Scientist: The target is propanediol dehydratase from Lactobacillales, possibly a single domain of it: MSMVAKPVIVVATDSKGQVLNQILFGIEEEQVAFKVEPTVRENTIASAYQAAISSHFGVGIAFDEKHAILHFKGFPENEPLFIVSVDDNESLMNLGINAARLVKGIPFKNLKKGGDL

The starting minibinder is: MTAEEILEELKEEFAEIVERLLESFRAEGKDESIVELFRLDFRVEVYLYSEKIKDEGFDDEEVKEFEKFFEEQKEEFEKGLQ

Computed backbone of the complex, before any changes:
């Protein structure tokens, strides 16, 4: 089965720049594979959920101009794991770290303030 | 490995994760502002181990035994967060 999907975290975005780079730095810090794909949903929570569904790990990330969202296929679509502000670089990096930690089954890192929703 | 041995191994693995979560919580000074973070971790681990149980093909009685074990572990976890 050469068509077996690689086990990756899926980051759904049409954007490139600092927000994406910070999230990816966090994933790379934990040495977990990722793939960046275009968004297919207008709602950011829905995009993160669809990314999670398309991920073999069940882990998806999406962001917009205000928030970045980490989602998990095991939770209801309206209950993402984490929502953080895109204005907080440390929270963005920790979001990526926590996506990888979810894959690895190790305790989540505390997110900095700024993700209050 | 027999089904019984696999079930016991998964229980031990889950219990170790719970202990590590509680050790981490204590290392953070039992900070009340992060209690919900540890509850989220626990909820995720329950889901992941429920999926592992499904992948092993355990019968209904073994699944119920593991679900009872989850409830026991949740009680110990919540006590450790106090």
């Amino acid at each position: 089965m050469s068509m077996v999907a690689k086990p990756v975290i899926v980051v759904a975005t049409d954007s490139k720049g600092q927000v994406l780079n910070q999230i990816l730095f966090g994933i790379e810090e934990e040495q977990v594979a990722f793939k960046v794909e275009p968004t297919v949903r207008e709602n950011t929570i829905a995009s993160a959920y669809q990314a999670a569904i398309s991920s073999h790990f069940g882990v998806g990330i999406a962001f917009d101009e205000k928030h970045a969202i980490l989602h998990f296929k095991g939770f209801p679509e309206n209950e993402p794991l984490f929502i953080v502000s895109v204005d907080d670089n440390e929270s963005l990096m920790n979001l990526g770290i926590n996506a990888a930690r979810l894959v690895k089954g190790i305790p989540f890192k505390n997110l900095k303030k700024g993700g209050d929703l | 490995m027999t089904a019984e041995e696999i079930l016991e191994e998964l229980k031990e693995e889950f219990a170790e994760i719970v202990e590590r979560l509680l050790e981490s919580f204590r290392a953070e000074g039992k900070d009340e502002s992060i209690v919900e973070l540890f509850r989220l971790d626990f909820r995720v681990e329950v889901y992941l181990y429920s999926e592992k149980i499904k992948d092993e093909g355990f019968d209904d009685e073994e699944v119920k035994e593991f679900e009872k074990f989850f409830e026991e572990q949740k009680e110990e976890f919540e006590k450790g967060l106090q």

All structures and binding effects discussed here are predicted by computation, not measured.

The first round is D41Q, in the binder's second helix. What does the aspartate touch, and how does glutamine fare?

Colleague: D41 lies against target P107 and F108 and hydrogen-bonds to the F108 backbone. The mutation is predicted to be beneficial. Q41 keeps those contacts and adds a hydrogen bond to the backbone of target I106. A longer, neutral amide can both donate and accept hydrogen bonds, which probably suits this loop's exposed backbone. D41Q enters the baseline.

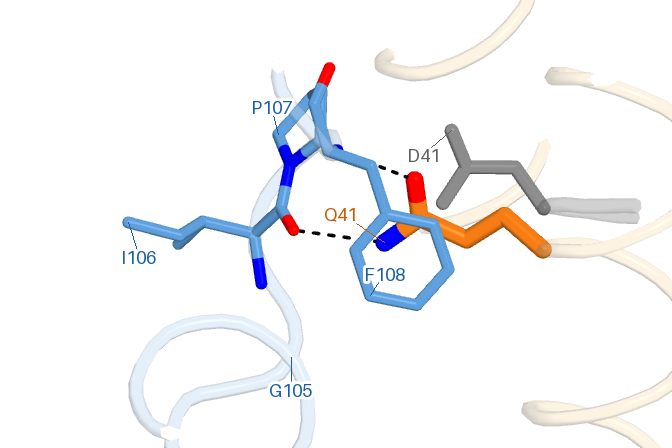
D41Q beside target I106, P107 and F108, with the old side chain gray, the new one orange and target residues blue. Dashes in these pictures mark polar contacts in a single prediction; the description keeps to bonds found in a majority of the models.

Scientist: Next is V44A, about a turn along the same helix.

Colleague: V44 sits among target F72, F75, L81 and L102. With alanine, predicted affinity rises sharply. A44 touches only F72 and F75, but binder I17, R20 and L48 now reach target G105, P107 and L102, respectively, while binder I34 loses target N110. The smaller, helix-friendly residue may let the whole binder settle closer. It is carried forward.

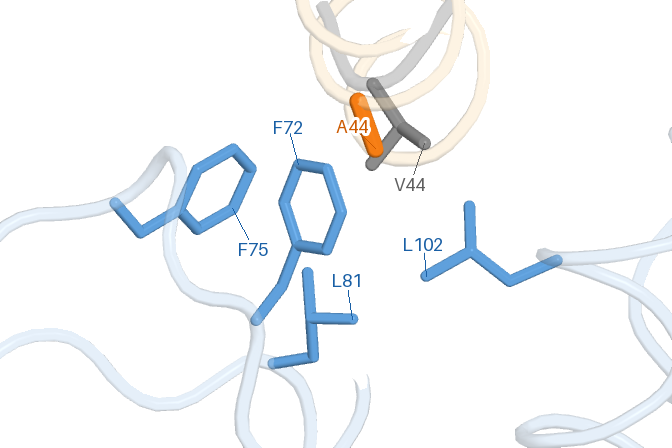
V44A among target F72, F75, L81 and L102.

Scientist: What about Y47K?

Colleague: The tyrosine rests on target F72, K73 and G74. Replacing it is predicted to be beneficial. K47 contacts F72, G74 and F75, binder E51 picks up K73, and binder A44 loses F72. Lysine's flexible hydrocarbon stem may fit along these aromatic rings better than a rigid ring does. The baseline now includes K47.

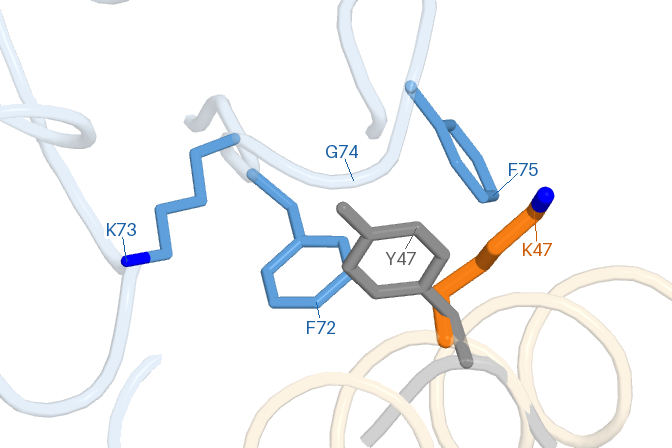
Y47K with target F72, K73, G74 and F75.

Scientist: Back at position 41, what does Q41R do?

Colleague: Q41 bonds to the backbone of target I106 and F108 and leans on P107 and F108. Arginine is predicted to be strongly deleterious. No reliable binding arrangement emerges, so there are no new contacts to interpret. Arginine may be too long for the space, and its positive charge would lie near target R101. Glutamine stays.

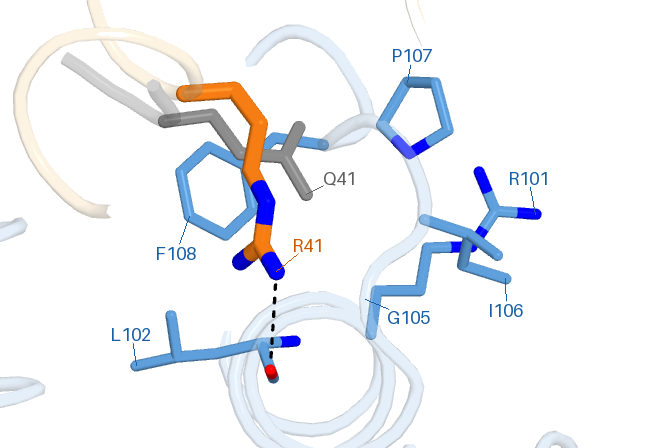
Q41R near target R101, L102 and the loop from G105 to F108.

Scientist: And the pair I34V/E51V, toward opposite ends of helix 2?

Colleague: I34 only grazes target N110, and E51 lies against target K73. Predicted affinity falls, so neither mutation is kept. The valines make much the same contacts, though binder L40 loses target L81. Valine's weak preference for helices or the loss of a negative charge near K73 could matter, but the two mutations can't be judged separately.

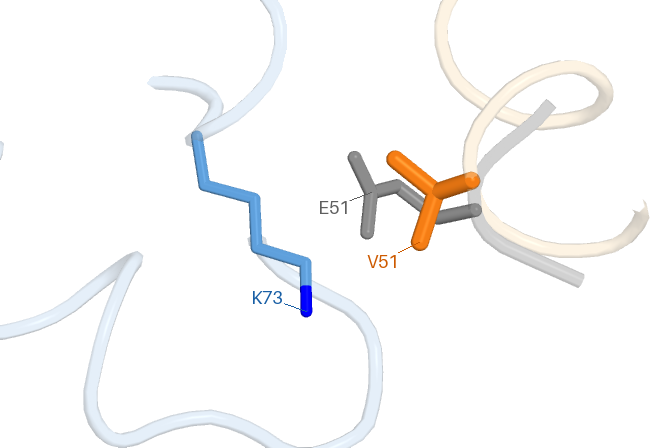
E51V beside target K73.

Scientist: How does L21G, in the first helix, compare?

Colleague: L21 sits against target P107. This one is predicted to be deleterious. Glycine hardly reaches the proline, and a salt bridge appearing between binder R43 and target E79 doesn't compensate. The likely costs are less nonpolar cover for the proline ring and a floppier helix. Leucine is retained.

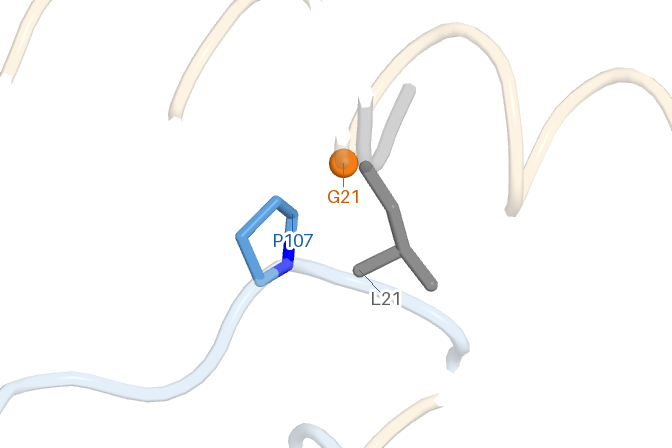
L21G next to target P107.

Scientist: What happens with L37F?

Colleague: L37, in helix 2, nestles against target F82, F108 and N110. Predicted affinity falls with phenylalanine. The ring keeps those partners and adds target K109, so the contacts alone don't explain the drop. Perhaps leucine already fills the space and a rigid ring fits awkwardly. The baseline keeps L37.

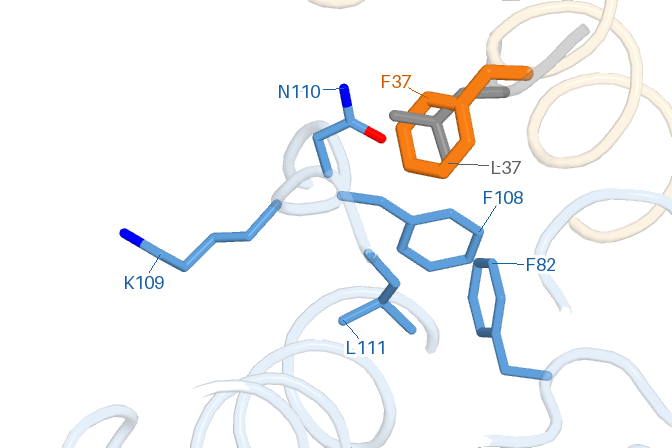
L37F with target F82, F108, K109, N110 and L111.

Scientist: Then comes E45P/E51N, both in helix 2.

Colleague: E45 touches target L102, and E51 touches target K73. Together the mutations are predicted to be severely deleterious, and the complex can no longer be modelled with confidence. Proline is the natural suspect, since it lacks the backbone NH needed in the middle of a helix, but the asparagine may contribute. Both are discarded.

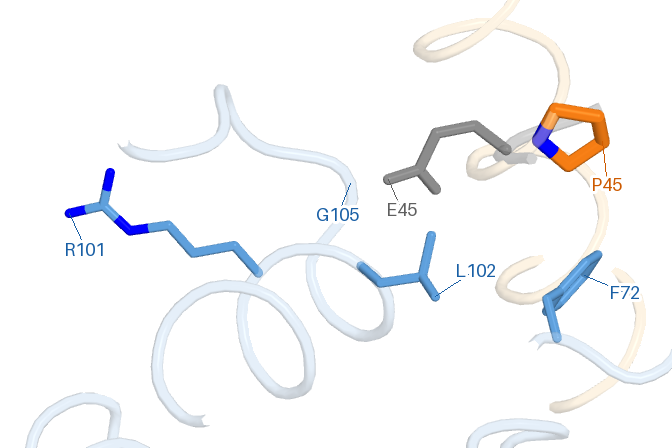
E45P near target F72, R101, L102 and G105.

Scientist: What about S33E/E45S?

Colleague: S33 has no consistent partner on the target, while E45 rests on L102. Predicted affinity falls steeply, and the baseline stands. Neither new residue holds a contact, and binder L48 also loses L102. Serine may be too short to reach that leucine, although an effect of E33 can't be excluded.

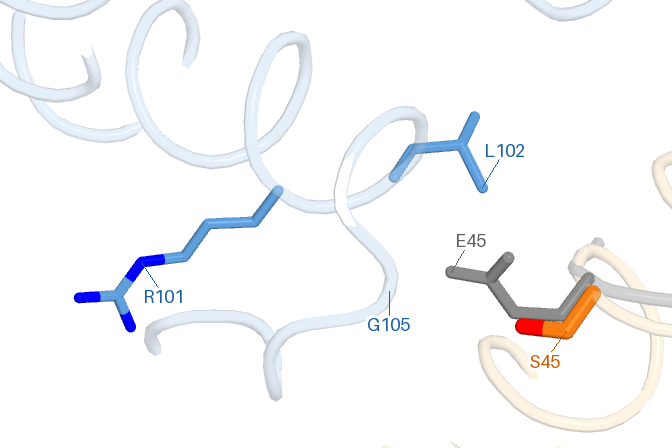
E45S with target R101, L102 and G105.

Scientist: How does E51S/F77L fare?

Colleague: E51 lies against target K73, whereas F77, in the binder's third helix, has no stable target contact. The pair is predicted to be beneficial, and both join the baseline. S51 just brushes K73, and L77 stays clear of the target. The gains are elsewhere: binder S33 hydrogen-bonds to target N110, binder I34 settles against it, and binder F38 meets target P107. That suggests a subtle repositioning of the helices, which can't be assigned to either mutation alone.

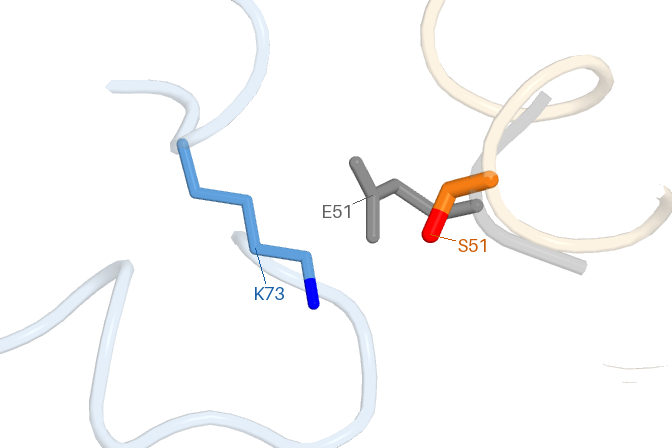
E51S beside target K73.

Scientist: Next is L37V/F38M, at neighboring positions.

Colleague: L37 contacts target F82, F108 and N110, and F38 contacts target P107. Here predicted affinity falls a long way. V37 retains only F108, M38 has no lasting contact, and binder I34 loses N110. Both mutations seem to thin the nonpolar packing against this part of the target, in unknown shares. Neither is adopted.

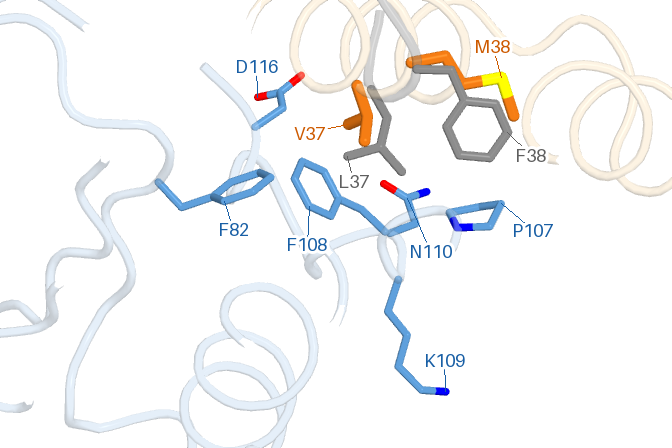
L37V/F38M with target F82, P107, F108, K109, N110 and D116.

Scientist: What does I17T do in helix 1?

Colleague: I17 lies over target G105. Threonine is predicted to be strongly deleterious, so isoleucine remains. T17 still touches G105, but binder F38 loses target P107 and binder K47 loses target F75. Binder A44 gains target L102, and the bridge from binder R43 to target E79 appears. A smaller, polar residue may support the packing between the binder's helices less well, shifting the interface.

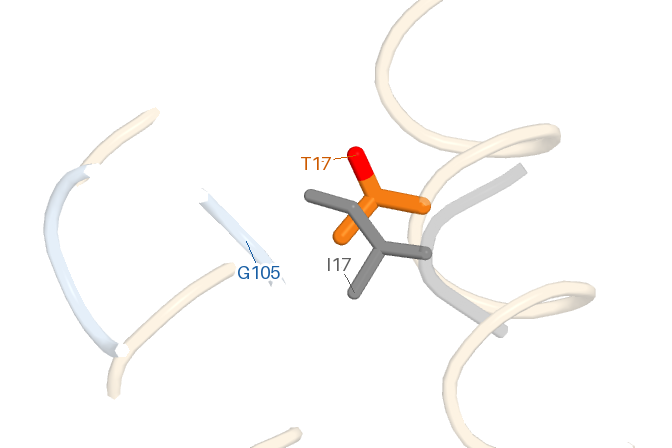
I17T beside target G105.

Scientist: And E45T on its own?

Colleague: E45 is still against target L102. Predicted affinity falls sharply, and glutamate stays. T45 makes no persistent contact, and binder F38 loses target P107. Binder F25, L40 and R43 gain target P107, F108 and E79, respectively, without making up for it. This single mutation shows that position 45 matters by itself. Glutamate's reach to L102, its helix preference and perhaps its charge near target R101 would account for all the replacements seen here.

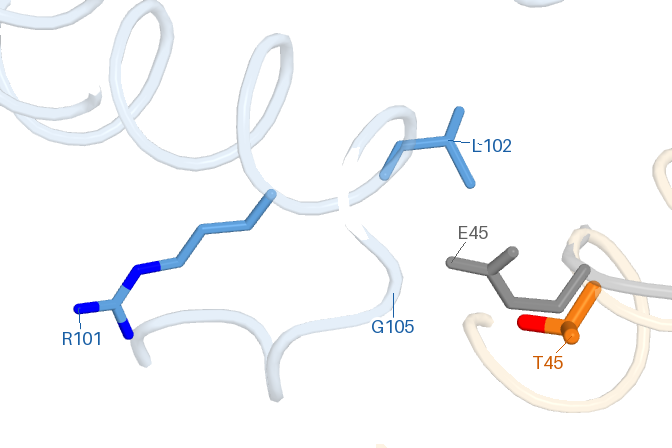
E45T near target R101, L102 and G105.

Scientist: What about K52L, farther along helix 2?

Colleague: K52 has no regular contact with the target. The mutation is predicted to be neutral. Leucine finds no partner either, so the extra hydrophobicity presumably has nothing on the target to bury. The baseline is unchanged.

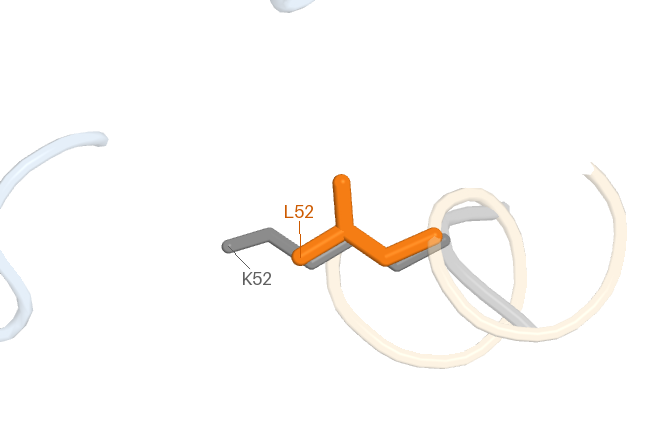
K52L, with no target residue close enough to be drawn.

Scientist: And E9A, early in helix 1?

Colleague: E9 doesn't engage the target in any steady way. Predicted affinity is about the same with alanine, which also stays out of contact. Both residues suit a helix, and this charge seems unimportant to the interface. The mutation isn't carried forward.

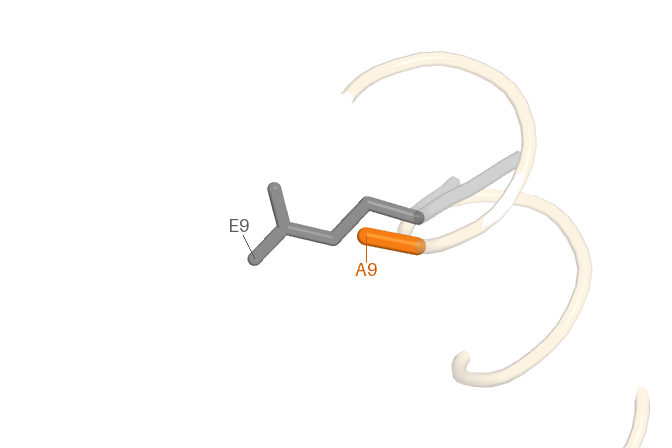
E9A, with no target residue near enough to be shown.

Scientist: What happens with I34A?

Colleague: In the current baseline, I34 rests on target N110. Alanine is predicted to be deleterious and is not kept. It loses that contact, binder F38 loses target P107, and binder K47 loses target G74 and F75. Binder S51 gains a hydrogen bond to target K73, and binder R43 bridges to target E79. Isoleucine's bulk may steady this end of the helix, with consequences along its length.

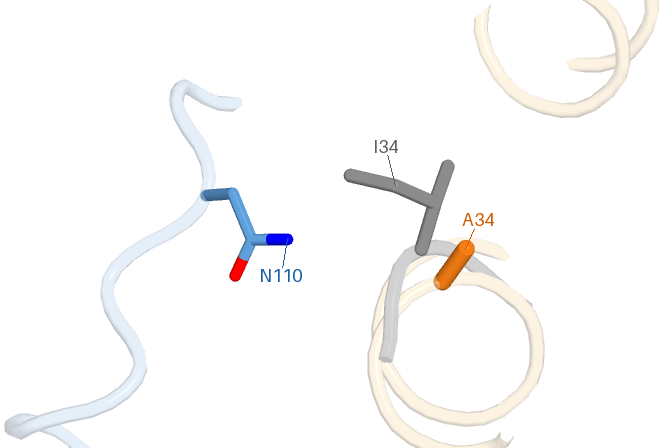
I34A next to target N110.

Scientist: Which design is best overall?

Colleague: The one carrying D41Q/V44A/Y47K/E51S/F77L. Its predicted affinity is far above the starting design's, and its interface is modelled with confidence. Its sequence is: MTAEEILEELKEEFAEIVERLLESFRAEGKDESIVELFRLQFRAEVKLYSSKIKDEGFDDEEVKEFEKFFEEQKEELEKGLQ

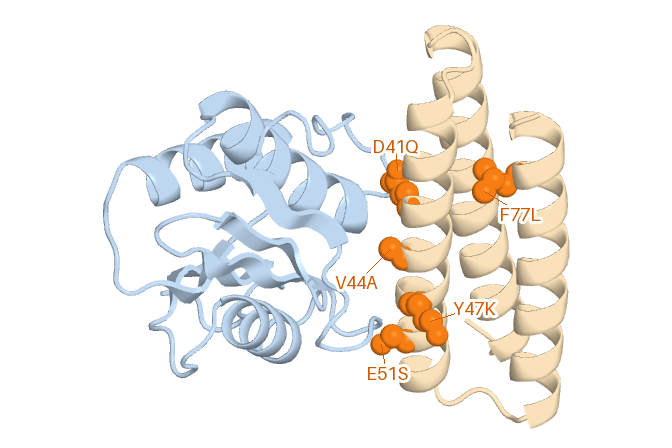
The whole final complex, with the target pale blue, the binder pale orange and side chains that differ from the start as orange spheres.

Scientist: So what does this target want from a binder?

Colleague: The predictions favor a helix laid across target F72, F75, L81, F82, L102 and F108, with a second helix helping to cover G105 and P107. On the binder, L37, L40 and L48 supply nonpolar packing, and leucine does better than phenylalanine at 37. Position 41 favors a neutral amide that bonds to the target's loop backbone, 44 a small side chain, 45 glutamate against target L102, and 47 a flexible lysine. Around the loop, hydrophobic I17, L21, I34 and F38 appear to give support, while binder R20 and S33 hydrogen-bond to target G105 and N110. S51 and L77 are favored as a pair.

The predictions argue against arginine at 41, proline or short side chains at 45, and smaller residues at 17, 21 or 34. Mutations away from the interface at 9 and 52 make little difference. An added contact is no guarantee either: the salt bridge from binder R43 to target E79 keeps appearing in designs with lower predicted affinity, so it isn't worth pursuing at the expense of close nonpolar packing.